Mutating a minibinder against ribosome-binding factor A

The target is bacterial ribosome-binding factor A: MTRRMERVSHAIRDVVSRVILHELGDPRIGFVTVTQVKVAADLRSARVFYSVMGSDAQHRTTERGLRDAASHIQNIVADELDMKFVPRLTFQFDESVGRSLRISHLIEQAKQGRTVEDIEEPPVPPVP

The starting binder is: DDDDDDDERRRRRRKIIKEYKEILKRFKDVASSTYKIVKRESKRYDDSKDEKKKSKKKFLDDAAEITKNQANDFADKLKILEELEEDDDDDDD

Folding the sequences together gives this model.
């Protein structure tokens, strides 16, 4: 990823994170963390990966809320970034969050002084 | 032979630990930067007397505490994985 793509990715993440905090005021929505933004090389599209802290119901409500608010979020991001071309945003749950549970289990075993020879291989993360 | 199997197991283990470190580093950075964003937005509601804005500030302050704790937890786990990686590297000497 080039330095320009990195700067755009960081800017999108910052703005989207802020917009979600202010504009999605539905109490049924969990706390949303934008974990990653992958900007296409042509800067015309970007994937916004997220995780949700909350119940399974809050996850489903959050997914629906983000889908419904996507155009609104897109417009706010476009206004704030002051870019000639604003990437089209899509929202995708970050499936690598589940890997943290396996990593936490591994680390708990290591803290107890157990051997870590049987480290389970994590699933391959999705390629953006 | 048994030496080839041990070498392959050791190589696979190093690859897995490296991948786990990359995941933890990414999530630590995410938590740290999210904390900064949430704290910045929470300051915008300082001294608010409106009940809706007070409720928003409480939500943001709770989120800041969550992300701060997440960043610290990921940093601690990174240290443990770095220690495990160093033990493997010492065996190569």
């Amino acid at each position: 990823m080039t330095r320009r793509m990195e700067r755009v990715s960081h800017a999108i993440r910052d703005v989207v994170s802020r917009v979600i905090l202010h504009e999605l005021g539905d109490p049924r929505i969990g706390f949303v963390t934008v974990t990653q933004v992958k900007v296409a090389a042509d800067l015309r599209s970007a994937r916004v990966f997220y995780s949700v802290m909350g119940s399974d119901a809050q996850h489903r409500t959050t997914e629906r809320g983000l889908r419904d608010a996507a155009s609104h979020i897109q417009n706010i991001v476009a206004d704030e970034l002051d870019m000639k071309f604003v990437p089209r945003l899509t929202f995708q749950f970050d499936e690598s969050v589940g890997r943290s549970l396996r990593i936490s289990h591994l680390i708990e075993q290591a803290k107890q002084g157990r051997t870590v020879e049987d480290i389970e291989e994590p699933p391959v993360p999705p390629v953006p | 032979d048994d030496d080839d199997d041990d070498d392959e197991r050791r190589r696979r283990r190093r690859k897995i630990i490296k991948e786990y470190k990359e995941i933890l580093k990414r999530f630590k950075d995410v938590a740290s930067s999210t904390y900064k964003i949430v704290k910045r937005e929470s300051k915008r509601y300082d001294d608010s007397k409106d009940e809706k804005k007070k409720s928003k500030k409480k939500f943001l302050d709770d989120a800041a505490e969550i992300t701060k704790n997440q960043a610290n937890d990921f940093a601690d786990k990174l240290k443990i994985l770095e220690e495990l990686e160093e033990d493997d590297d010492d065996d190569d000497d």

All structures and outcomes here are computed predictions, and none has been measured.

Is a binder carrying Ile16Thr, Tyr20Phe and Glu41Lys expected to keep, gain or lose binding? It is predicted to lose heavily, with no reliable bound structure, so the starting design remains the baseline, the best so far. These first-helix residues originally meet the target's Glu121, Glu120 backbone and Arg18, respectively. Phenylalanine lacks tyrosine's hydrogen-bonding hydroxyl, and lysine may turn a salt bridge into repulsion.

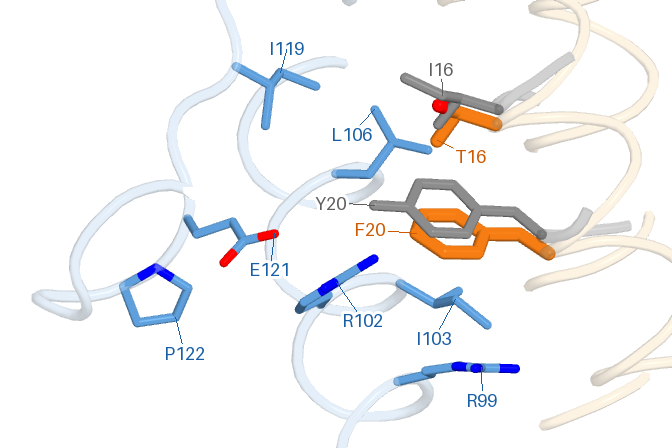
Tyr20Phe and Ile16Thr near target Ile103, Ile119 and Glu121, with old side chains gray, new ones orange and target residues blue. These views use one predicted model apiece and draw its polar contacts as dashes; the text counts only contacts that most of the models share.

With Glu19Asp, Arg26Gln, Glu41Asp and Tyr45Ile, is binding tightened or loosened? Greatly loosened, by the look of the prediction, which cannot place the binder with confidence. The original residues pair with the target's Arg99, Asp94, Arg18 and His22, in that order. Aspartate keeps the charge but may fall short, while isoleucine cannot hydrogen-bond like tyrosine.

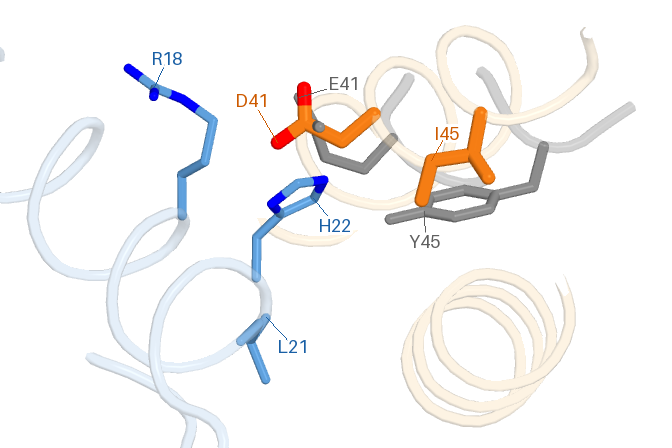
Glu41Asp and Tyr45Ile beside target Arg18, Leu21 and His22.

Can I order Ile17Leu, Leu24Tyr and Leu84Ile without worrying about losing binding? No, predicted binding drops. Leu17 sits more firmly on target Ile119, and Tyr24 adds hydrogen bonds to target Ser100 and Ser104. But the branched Ile84, in the second helix, only grazes target Ala110 and Val116, and binder Ile23 leaves target Ile103. The lost packing may outweigh the gains.

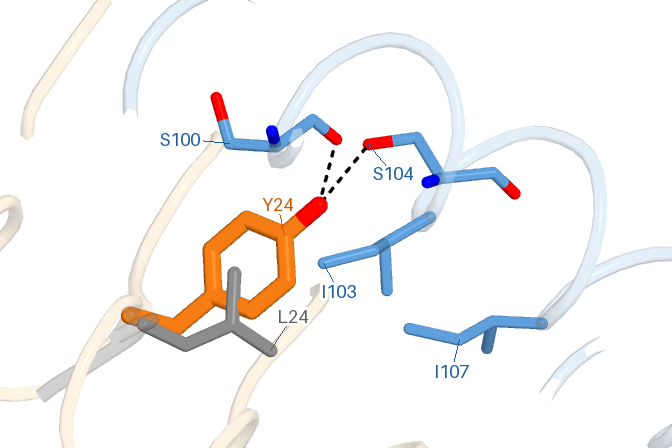
Leu24Tyr among target Ser100, Ile103, Ser104 and Ile107.

Should Glu19Leu, Ile37Val and Tyr45Thr keep, gain or lose binding? A large loss is predicted, and no dependable complex emerges. Leucine cannot form the salt bridge to target Arg99, and the smaller valine and threonine probably cover less of target Ser17 and His22.

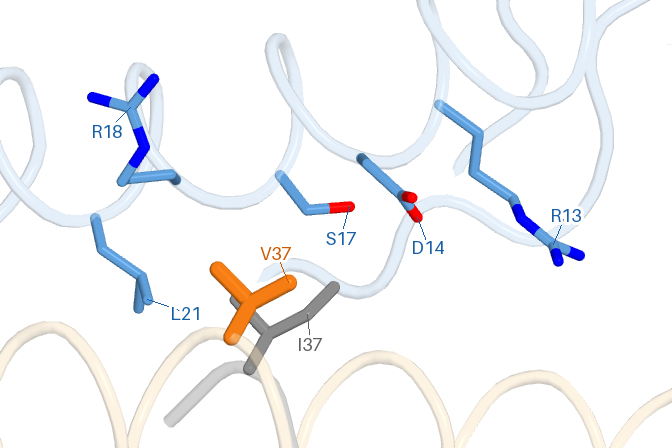
Ile37Val near target Asp14, Ser17 and Leu21.

Do Arg9Lys, Thr67Val and Lys77Ile tighten or loosen binding? They loosen it sharply in the model, leaving the binder's placement uncertain. Arg9 hardly reaches the target to begin with. Thr67 rests on target Phe31, and Lys77 hydrogen-bonds to target Ser104. Both become branched hydrocarbons, but the contacts do not reveal which mutation matters.

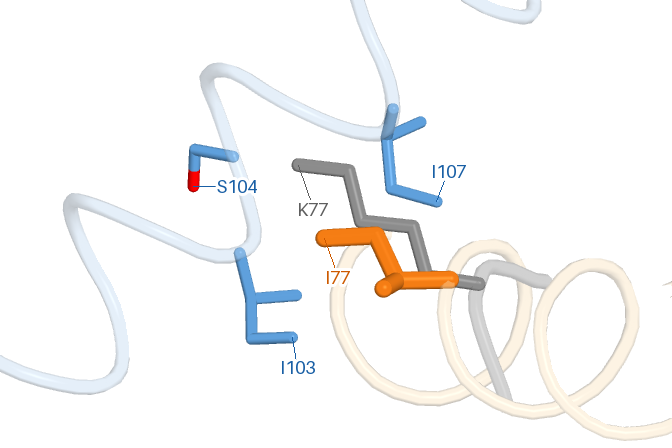
Lys77Ile beside target Ile103, Ser104 and Ile107.

Can I order Ile16Gln, Leu24Phe and Lys77Gly without risking binding? No, binding is expected to fall. The larger Phe24 extends from target Ile103 to Ile107. However, Gln16 gives up target Glu121 and Pro122, and Gly77 gives up target Ser104 and Ile107. These losses may count together, though neither is isolated.

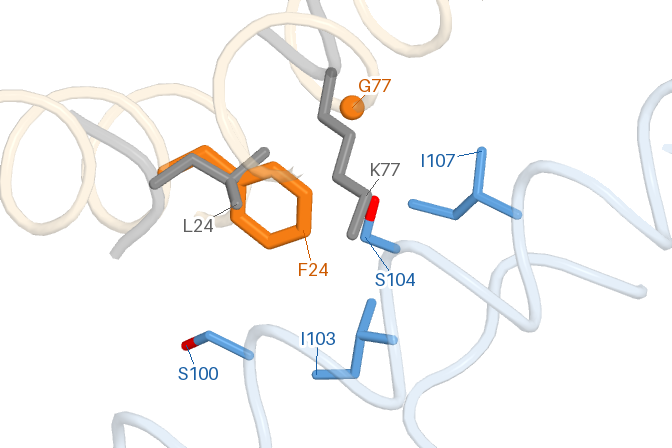
Leu24Phe and Lys77Gly facing target Ile103, Ser104 and Ile107.

Is the candidate with Tyr20Trp, Leu24Phe and Phe27Leu expected to keep, gain or lose binding? It is predicted to gain, and all three mutations enter the baseline. Trp20 gives up tyrosine's backbone hydrogen bond but adds target Ile107 and Glu121 to its contacts with Ile103, Leu106 and Ile119. Phe24 spans target Ser100, Ile103 and Ile107, while the smaller Leu27 retains only target Val97. Broader coverage of this greasy helix face plausibly helps, although the credit cannot be divided.

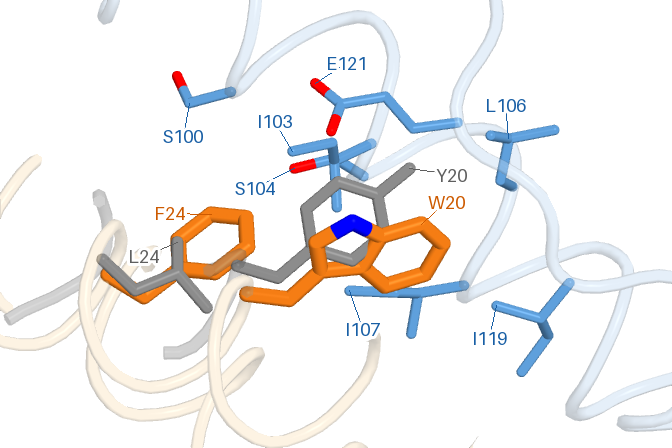
Tyr20Trp and Leu24Phe against target Ile103, Leu106, Ile107 and Ile119.

With Ile16Gln, Trp20Tyr, Ser33Ala and Lys77Gly, is binding tightened or loosened? Much loosened, the prediction suggests, with no trustworthy arrangement of the chains. The ring at position 20 shrinks, alanine lacks the hydroxyl that Ser33 offers target Arg13, and glycine removes a salt bridge to target Glu108. Several anchors may weaken at once.

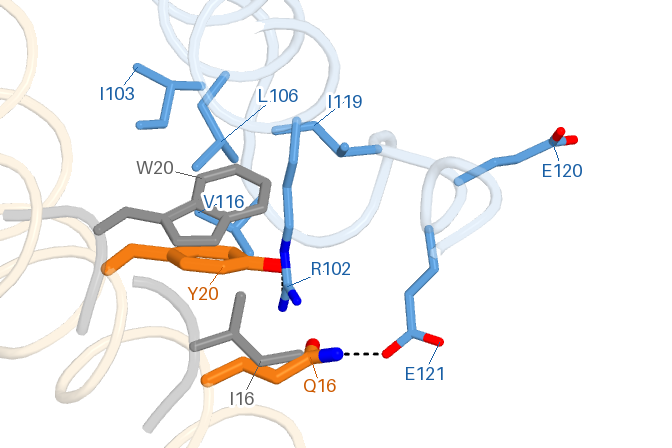
Trp20Tyr and Ile16Gln near target Ile103, Ile119 and Glu121.

Can I order Lys56His, Ile66Arg and Gln70Leu without worrying about binding? No, the computed drop is large. His56 keeps the hydrogen bond to the backbone of target Leu21, and Leu70 still lies on target Met53. Arg66 only brushes target Met53, and binder Asp87 loses a salt bridge to target Arg114. These modest shifts do not explain so large a fall.

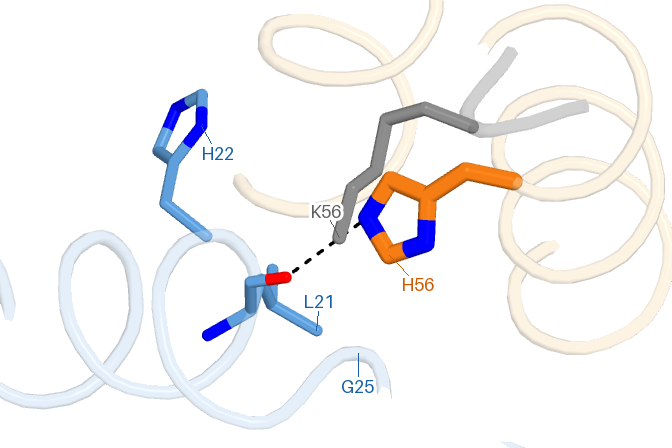
Lys56His beside target Leu21, His22 and Gly25.

Should Lys15Ala, Thr34Asn, Ala63Thr and Lys77Gly keep, gain or lose binding? They are expected to lose a great deal, and the model settles on no convincing complex. Lys15 has no stable contact to lose. Thr34 hydrogen-bonds to target Arg13 and, like Ala63, lies against target Phe31, so the replacements may fit this spot poorly. Lys77's contacts also go.

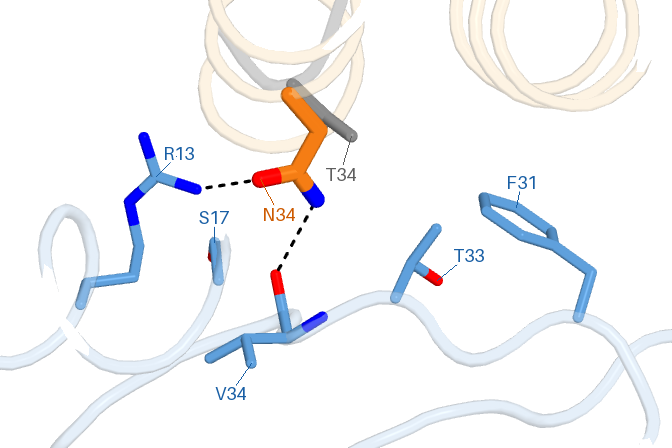
Thr34Asn near target Arg13, Phe31 and Thr33.

Do Ile16Gln, Ile23Leu, Thr67Tyr and Leu81Ile tighten or loosen binding? They tighten it in the prediction, and all four join the baseline. Where Thr67 only skims target Phe31, tyrosine lies across Phe31 and Thr33 and hydrogen-bonds to Thr33 and the Val32 backbone. An exposed strand plausibly suits a ring with a polar tip. Leu23 adds target Ser96 and Ser100 to its Arg99 contact, Gln16 now bonds to the backbone of target Glu121, and Ile81 stays on target Ile107. The gain belongs to the set.

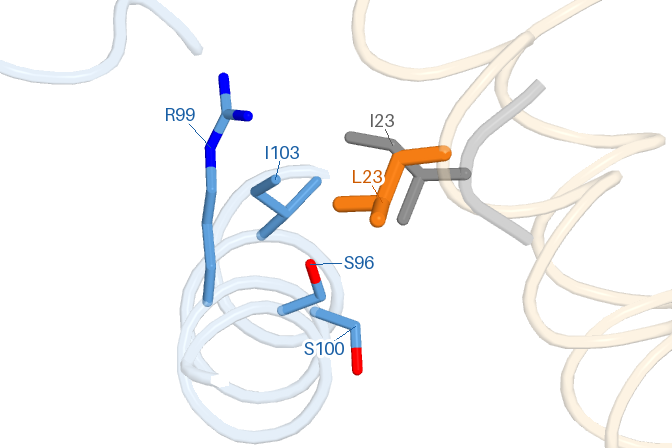
Ile23Leu against target Ser96, Arg99 and Ser100.

Can I order Trp20Tyr, Lys56Phe, Asp73Gly and Leu84Phe without risking binding? Yes, predicted binding holds about steady, though the baseline stays unchanged. Tyr20 loses target Leu106 and Ile107 but bonds to the backbone of Ile119 and Glu121. Phe56 trades a hydrogen bond for packing on target Leu21 and His22, and Phe84 reaches target Val116 and Ile119. Position 73 stays free of lasting contacts. Gains and losses seem to cancel.

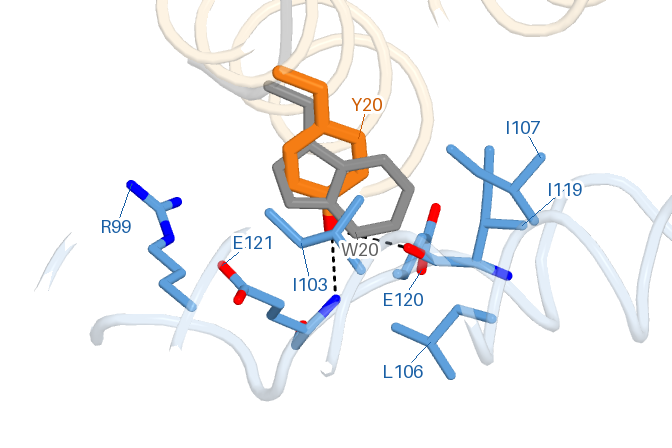
Trp20Tyr near target Ile103, Ile119 and Glu121.

Is the candidate with Arg12Glu, Arg13Tyr, Ile37Val and Glu41Phe expected to keep, gain or lose binding? A steep loss is predicted. Glu12 forfeits the salt bridge to target Glu120, and Tyr13 loses the hydrogen bond to the backbone of target Val116. Val37 shifts from target Ser17 to Asp14, while Phe41 touches target Arg18 without pairing with its charge. Lost charge complementarity is a likely contributor.

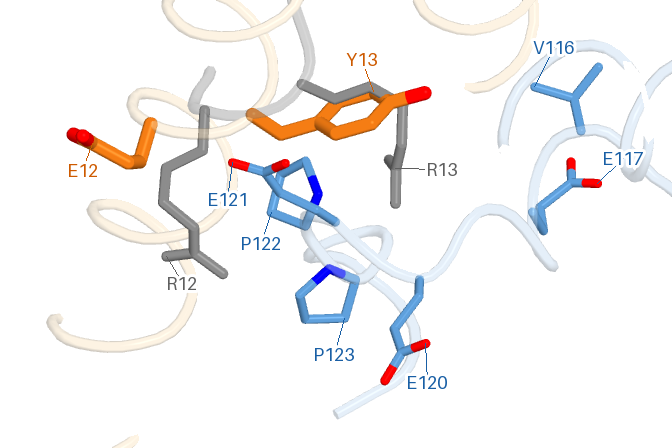
Arg13Tyr and Arg12Glu near target Val116, Glu117 and Glu120.

With Arg13Ser, Leu23Ile and Arg26Glu, is binding tightened or loosened? Loosened, by the look of the model. The short Ser13 keeps only target Glu117, and Ile23 keeps only target Arg99. Glu26 loses both the salt bridge to target Asp94 and the hydrogen bond to Ser96, probably because one acid repels another.

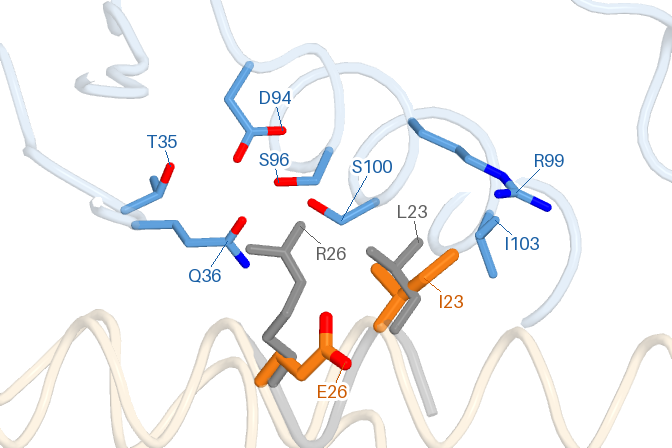
Leu23Ile and Arg26Glu near target Asp94, Ser96 and Arg99.

Can I order Arg26Glu, Tyr67Trp and Leu84Met without worrying about binding? No, it is predicted to weaken. Glu26 again disengages, and Met84 leaves target Ala110. Trp67 rests on target Thr33 and Met53 but loses Phe31 and tyrosine's hydrogen bonds, suggesting that a bigger ring does not replace the hydroxyl.

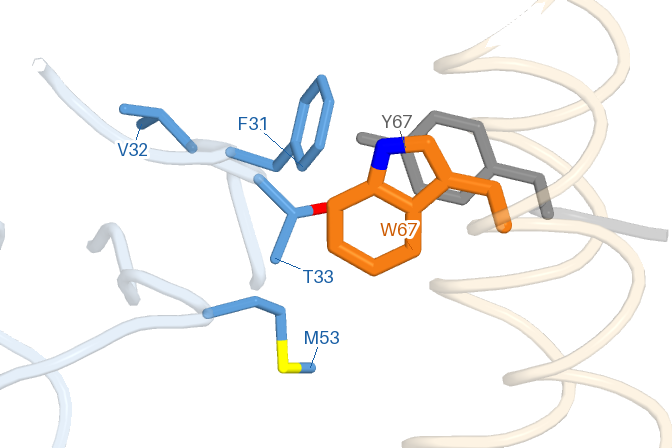
Tyr67Trp beside target Phe31, Val32, Thr33 and Met53.

Should Arg13Lys, Arg26Gln, Leu27Phe and Tyr45Trp keep, gain or lose binding? The predicted result is a loss. Lys13 moves its backbone hydrogen bond from target Val116 to Ile119, and Phe27 adds target Thr35 and Ser100. Yet Gln26 abandons target Asp94 and Ser96, and Trp45 scarcely meets target His22, which may cost more than the added packing returns.

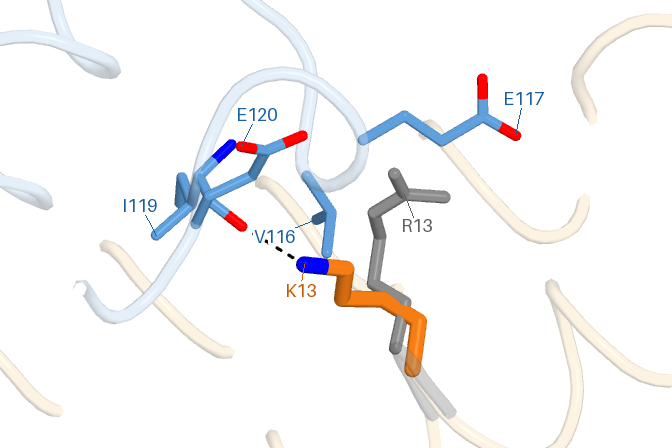
Arg13Lys near target Val116, Glu117 and Ile119.

Do Arg11Lys, Arg13Met, Asp46Lys and Lys77Gly tighten or loosen binding? Seemingly neither, as computed, and the baseline stands. Positions 11 and 46 make no lasting contact before or after. Met13 replaces a hydrogen bond with packing along target Val116, Ile119 and Glu120. Gly77 loses the salt bridge to target Glu108, so that pair looks dispensable here, and glycine alone may not explain the earlier losses.

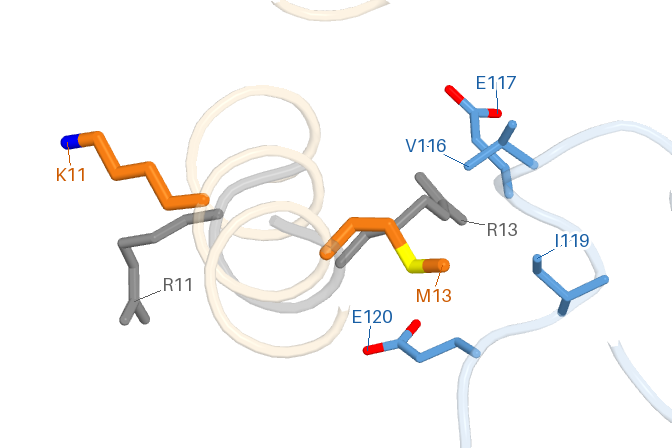
Arg13Met and Arg11Lys near target Val116, Ile119 and Glu120.

Can I order Leu23Lys, Phe24Gly and Tyr67Phe without risking binding? No, expected binding plunges, and the complex becomes uncertain. Lysine brings positive charge near target Arg99, glycine removes the ring covering target Ile103, and phenylalanine lacks the hydroxyl for bonding to target Val32 and Thr33. Any of these could contribute.

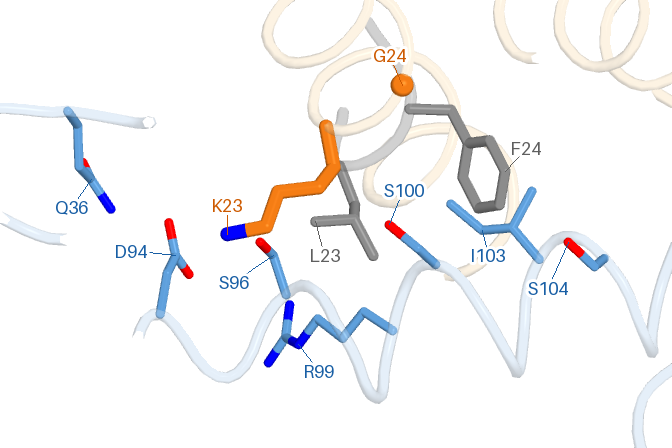
Leu23Lys and Phe24Gly near target Arg99, Ser100 and Ile103.

Is the candidate with Arg26Trp, Ile66Arg and Phe74Tyr expected to keep, gain or lose binding? It is predicted to keep about the same binding, so the baseline remains. Trp26 exchanges the salt bridge for packing on target Thr35, Gln36 and Ser96, which may compensate in a way glutamate and glutamine do not. Arg66 maintains contact with target Phe31, and Tyr74 adds a hydrogen bond to target Ser100.

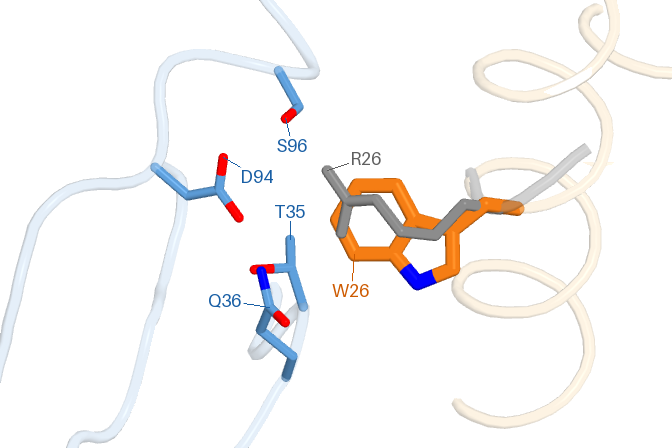
Arg26Trp beside target Thr35, Gln36, Asp94 and Ser96.

The best design overall carries Ile16Gln, Tyr20Trp, Ile23Leu, Leu24Phe, Phe27Leu, Thr67Tyr and Leu81Ile. It has a confidently modelled interface and is predicted to bind far better than the start: DDDDDDDERRRRRRKQIKEWKELFKRLKDVASSTYKIVKRESKRYDDSKDEKKKSKKKFLDDAAEIYKNQANDFADKLKIIEELEEDDDDDDD

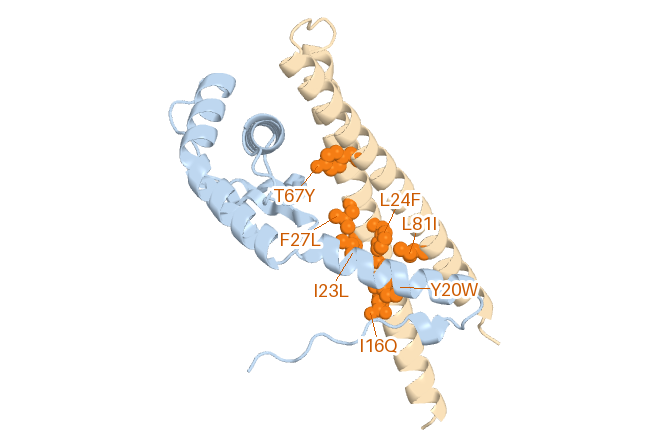
The final complex, with the target pale blue, the binder pale orange and side chains that differ from the start as orange spheres.

The predictions favor broad hydrophobic coverage of the target helix bearing Ile103 and Ile107. The binder supplies it through tryptophan or possibly tyrosine at 20, leucine at 23 and phenylalanine at 24, flanked by Leu27, Ile81 and Leu84. At target Phe31 to Thr33, they favor tyrosine at binder position 67, for both its ring and its hydroxyl.

Around this core, the predictions favor keeping binder Arg12, Glu19 and Glu41 opposite target Glu120, Arg99 and Arg18, with Ser33 and Thr34 at target Arg13, Ile37 at target Ser17 and Tyr45 at target His22. Binder position 26 appears to accept arginine or tryptophan, and position 13 arginine or methionine. The predictions disfavor like charges facing each other, shortened polar anchors and glycine at 24. Since every candidate combines mutations, each preference remains an inference.